The target was fatty acid binding protein 1-B.1 from zebrafish (Danio rerio). Its binding site combined a largely hydrophobic helical region with neighboring strands and loops, bordered by several charged side chains.

Target sequence: MSFTGKYQLESQEGFVEFMKAVGLPDDMIEKGKDIKSVSEIEENGNQFKVTVTTGSKVLTNSFTIGQEADIETLTGERVKTIVNREGNKLKVVLNRITSITELVDANTLVNTLTLGGLVYKRISKRVA

Starting binder, a 64-residue minibinder with two helices: GLKEKEKKKKLKEYRKEFKKFIKEFRDFMDNSGFDSNDPEDQEKFERFIFRAIRMYARYLELLD

Predicted starting complex, target first:
Amino acid sequence: MSFTGKYQLESQEGFVEFMKAVGLPDDMIEKGKDIKSVSEIEENGNQFKVTVTTGSKVLTNSFTIGQEADIETLTGERVKTIVNREGNKLKVVLNRITSITELVDANTLVNTLTLGGLVYKRISKRVA
Amino acid sequence: GLKEKEKKKKLKEYRKEFKKFIKEFRDFMDNSGFDSNDPEDQEKFERFIFRAIRMYARYLELLD
Repeated sequence: MSFTGKYQLESQEGFVEFMKAVGLPDDMIEKGKDIKSVSEIEENGNQFKVTVTTGSKVLTNSFTIGQEADIETLTGERVKTIVNREGNKLKVVLNRITSITELVDANTLVNTLTLGGLVYKRISKRVA
Repeated sequence: GLKEKEKKKKLKEYRKEFKKFIKEFRDFMDNSGFDSNDPEDQEKFERFIFRAIRMYARYLELLD
């Protein structure tokens, strides 16, 4: 199954519990339940280009599976890391955050973030 | 010991920094007239969320 496609964020599992543990007030967390973002993935062999767009912000990263890459995070930090692939899963660690991106079926992309025992999933649907 | 004392100092600094961050985030939410359907507000909100996650990661590093 190819990751190539355009995916729209539809829902977030565990977001509330994750952010409560981080220390955010409940009212601020509630307002974030409907975050919209679009991820565009281009896969060519072991080469990946991932573009995430939220509003007017566009964040693009290119990497080769198994090779060190300089990844820009959503906070603007640049982190040297290695993205590894296992079947339909991409795994990377950025500043102690483990990110697993998986095609669970042809149209569903799930990004699971793990940090210190906290887990939160971003569920996106293919729109192209 | 000295390592434990340094850790306690850094944790105290973290708590002050997190408190300032929460105030900044709330000022954004309250004073900007946050609109959950506005793409610009969605972007800013998401950035604050990831900043919070990154700060928590730093907190966990201090506990090690």

All structures and binding changes described here were predicted by computation, not observed in experiments. Each trial made one or more substitutions in the reference, meaning the best design up to that point, and was compared with it.

Trial 1 paired P39->E with R47->M, both in the second helix, and was predicted to make the binder slightly tighter. Binder R47 had sat near the target's K57, placing like charges together, whereas M47 rested against target T75. Position 39 touched target G55 with either side chain. Relief of repulsion was a plausible explanation, although neither substitution was tested alone. Both entered the reference.

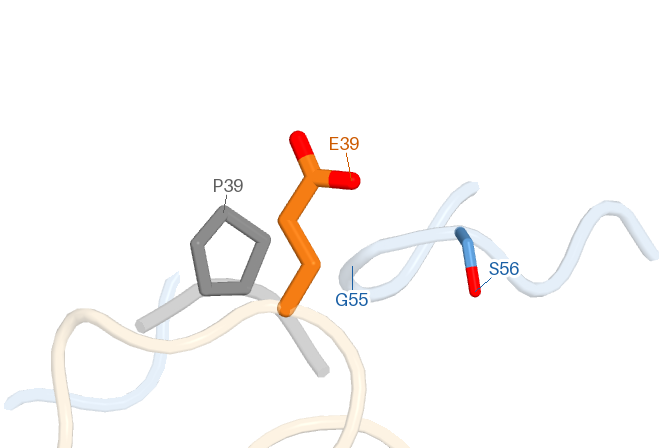
P39->E beside target G55 and S56, with the old side chain in gray, the new one in orange and target residues in blue. In every panel, a dashed line is a polar contact in that particular model; only those that persist from model to model count as bonds in the text.

Trial 2 set F18->Y and Q42->H against the reference, and the predicted advantage went to the reference by a wide margin. In the binder's first helix, Y18 hydrogen-bonded to the backbone of target V22, against which the phenylalanine had packed. H42 kept the glutamine's contact with target I35. However, binder I22 lost target L24 and P25, suggesting that a new hydrogen bond may not repay disturbed packing nearby. The loss could not be assigned to either substitution, and both were dropped.

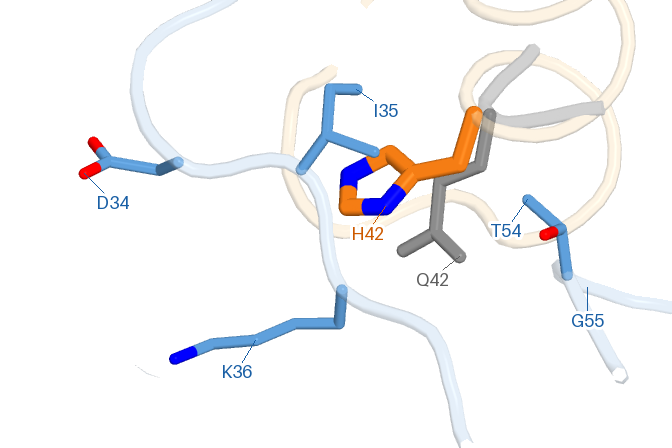
Q42->H with target D34, I35, K36, T54 and G55.

In trial 3, E40->D and R54->F together seemed slightly favorable to predicted binding. Binder R54 had formed a salt bridge with target E77, while F54 lay against target T73, T75, L94 and I97. Those side chains offer nonpolar surface suited to an aromatic ring. Position 40 went from no steady contact to grazing target G55, so the phenylalanine was the likelier contributor, though unproven. Both were carried forward.

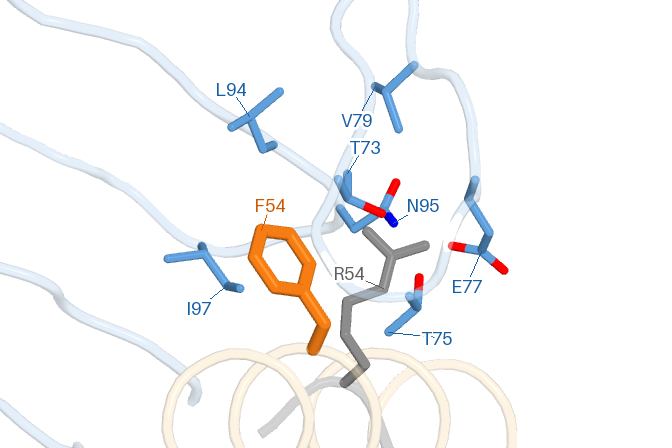
R54->F among target T73, T75, E77, V79, L94, N95 and I97.

Trial 4, F50->T, left the modelled binder neither tighter nor looser. The phenylalanine had reached target L74, L113 and R122; the smaller threonine touched L74 and T75. Elsewhere, binder E39 gained a backbone hydrogen bond with target S56, and binder E46 lost its hydrogen bond to target S37. The gains and losses may have balanced, and the reference kept F50.

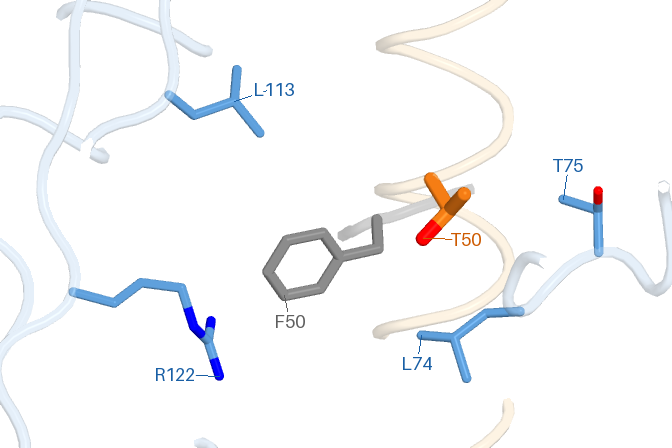
F50->T with target L74, T75, L113 and R122.

Trial 5 compared E61->W with the reference, and computed binding favored the reference. Both side chains, near the end of the second helix, only brushed target R96, so the large ring found no real packing. Farther away, binder M29 lost target M28, while binder D30 gained a salt bridge with target K31. These mixed changes did not clearly explain the decline, and the substitution was discarded.

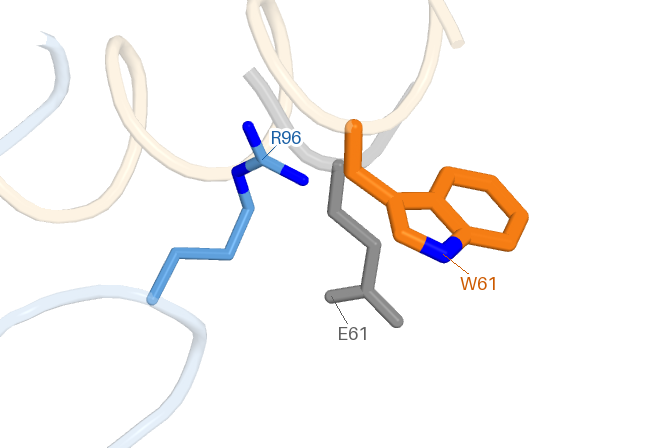
E61->W near target R96.

In trial 6, placing E46->M and E61->D in the reference appeared to help predicted binding slightly. Binder E46 had touched target I35, hydrogen-bonded to S37 and formed a salt bridge with R122. M46 gave up the polar interactions and packed against target I35 and T54. Burying a charge costs favorable interactions with water, which may have made methionine an acceptable exchange. Meanwhile, D61 replaced a marginal contact with a salt bridge to target R96 and a hydrogen bond to N95. The pair was retained, with the individual effects unresolved.

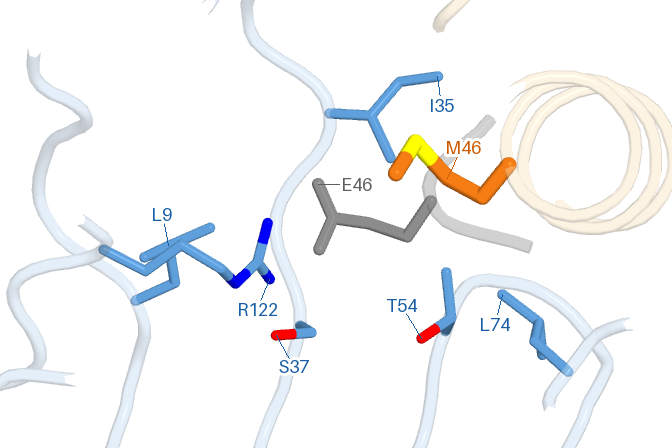
E46->M with target L9, I35, S37, T54, L74 and R122.

Trial 7, E43->A, was expected to make binding neither stronger nor weaker. The glutamate had lain against target S56 and K57, and alanine still touched K57. Despite the neighboring lysine, the negative charge apparently contributed little. E43 stayed.

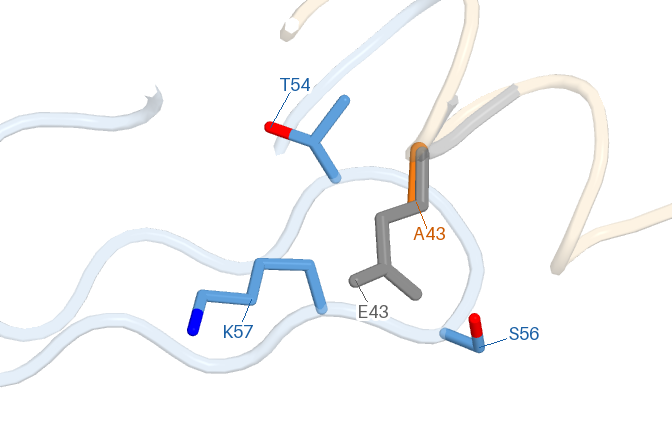
E43->A beside target T54, S56 and K57.

Trial 8 matched D61->W against the reference, and the prediction was a tie. Tryptophan lost the aspartate's hydrogen bond to target N95 and salt bridge with R96, keeping only a glancing contact with R96. Those polar interactions therefore seemed dispensable. Tryptophan had fared worse in trial 5, but against glutamate and in a different reference; the contacts did not explain the difference. D61 remained.

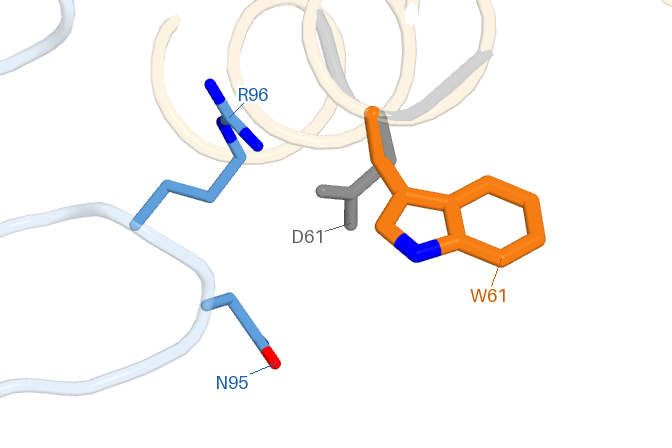
D61->W near target N95 and R96.

In trial 9, R51->S seemed inconsequential for computed binding. The arginine had leaned on target T75, which serine scarcely reached. Binder R26 and F34 picked up contacts with target P25 and G32, respectively. Either these compensated or the arginine's contact was worth little. The reference was unchanged.

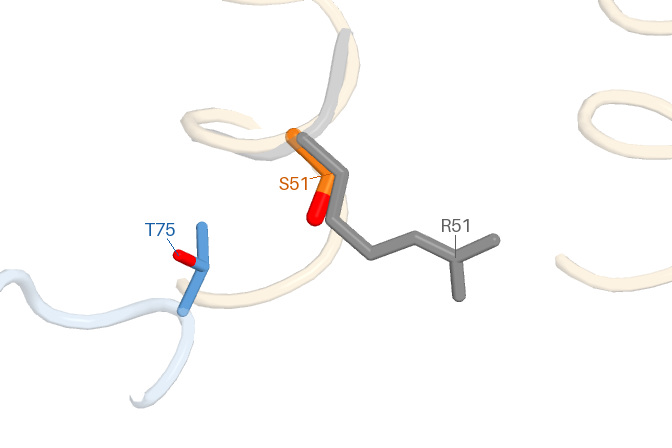
R51->S beside target T75.

Trial 10 combined K8->R with G33->K and gave a binder predicted to be about as tight as the reference. Position 8 lay in the first helix and position 33 in the connecting loop. Neither made steady contact with the target before or after, which fitted the neutral result. Neither substitution was kept.

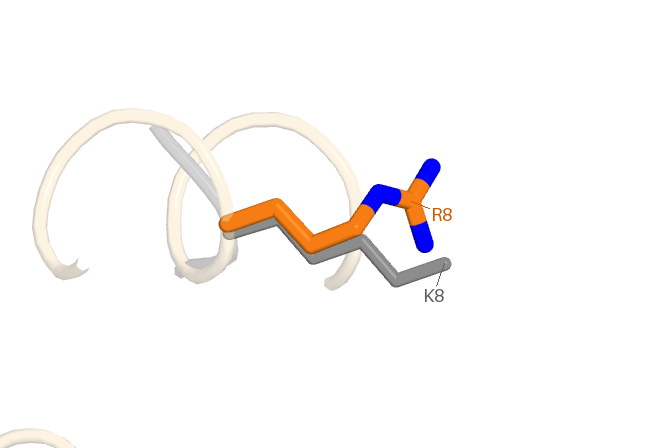
K8->R, with no target residue close enough to be drawn.

Trial 11 weighed F21->E and L60->Q against the reference, which held the advantage in predicted binding. Binder F21 had lightly touched target L24, whereas E21 made no lasting contact. Binder L60 had packed against target R96 and L115, but Q60 only skimmed R96. Binder F25 and I49 also lost target L24 and F15, respectively. Replacing hydrophobic side chains with polar ones probably weakened the nonpolar interface, though either substitution could have been responsible. Both were rejected.

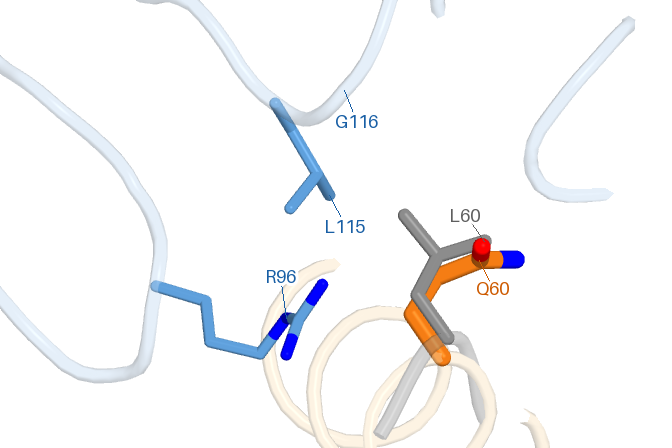
L60->Q with target R96, L115 and G116.

In trial 12, E43->G and D61->N appeared to make little difference to modelled binding. Glycine traded the glutamate's packing against target S56 and K57 for faint contacts with T54 and K57. N61 lost the salt bridge with target R96 and the hydrogen bond to N95, but packed against R96 and hydrogen-bonded to it. As in trials 7 and 8, neither position seemed to need a negative charge. The reference stood.

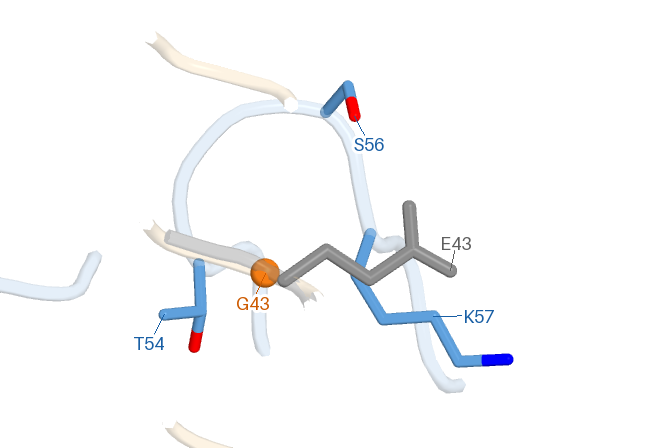
E43->G beside target T54, S56 and K57.

Trial 13 made F50->T in the current reference, and the binder was predicted to become slightly tighter. Contact shifted from target L74 to T75, while binder F34 gained target G32 and binder F54 lost T75. The same substitution had been neutral in trial 4, when the ring also reached target L113 and R122. In this reference, which carried M46 and D61, the ring touched only L74, so removing it may have cost less. T50 was adopted.

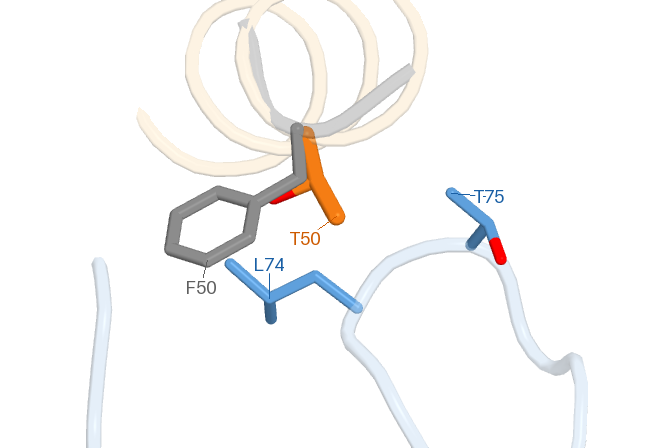
F50->T with target L74 and T75.

Trial 14 tested G33->N and E39->D against the reference, and predicted binding came out even. Position 33 again had no steady partner. D39, like E39, touched target G55 and S56 and formed a backbone-to-backbone hydrogen bond with S56, an interaction that needs no particular side chain. Binder Q42 added a hydrogen bond to the backbone of target G55 without evident benefit. The pair was not retained.

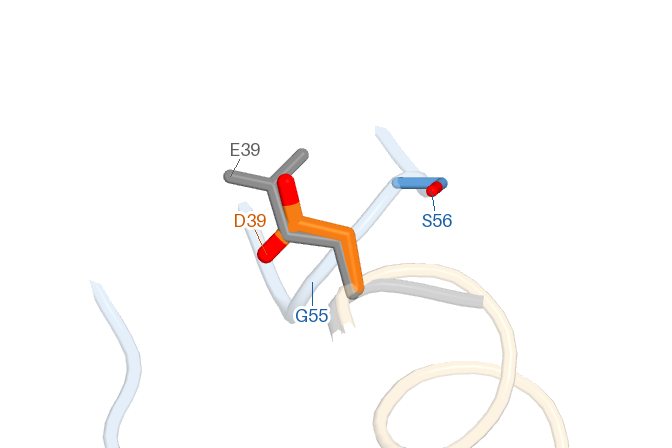
E39->D beside target G55 and S56.

The best design overall came from trial 13 and carried P39->E, E40->D, E46->M, R47->M, F50->T, R54->F and E61->D. Each accepted step was slight, yet together they gave far better predicted binding than the start, with a confidently modelled interface.

Final sequence: GLKEKEKKKKLKEYRKEFKKFIKEFRDFMDNSGFDSNDEDDQEKFMMFITRAIFMYARYLDLLD

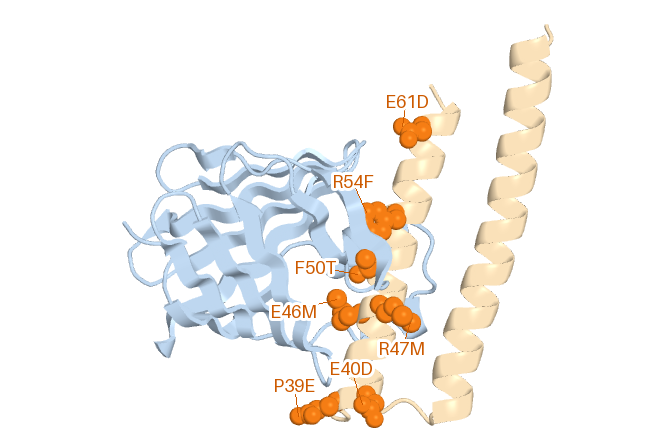
The whole final complex, with the target in pale blue, the binder in pale orange and side chains that differ from the start as orange spheres.

Overall, the predictions favored a broad hydrophobic face with polar edges. Binder F18, I22, F25, M29, F34, F45 and I49 covered the target's helical region, while I53, Y56, A57 and L60 lay around target I97 and L115. Most of these positions were never varied, so their importance was inferred from contacts. The favored combinations placed methionine at binder position 46 against target I35 and T54, an uncharged side chain at 47, and an aromatic ring at 54 against target L94 and I97. In that setting, threonine suited position 50 slightly better than phenylalanine.

At the edges, binder R26 paired with target D27, binder D61 and D64 paired with target R96, and the backbone at position 39 held target S56. Positions 43 and 51 tolerated small side chains. Position 61 accepted aspartate or asparagine, while tryptophan was neutral at best. The predictions argued against a positive charge beside target K57, against the polar pair F21->E and L60->Q, and most strongly against combining F18->Y with Q42->H.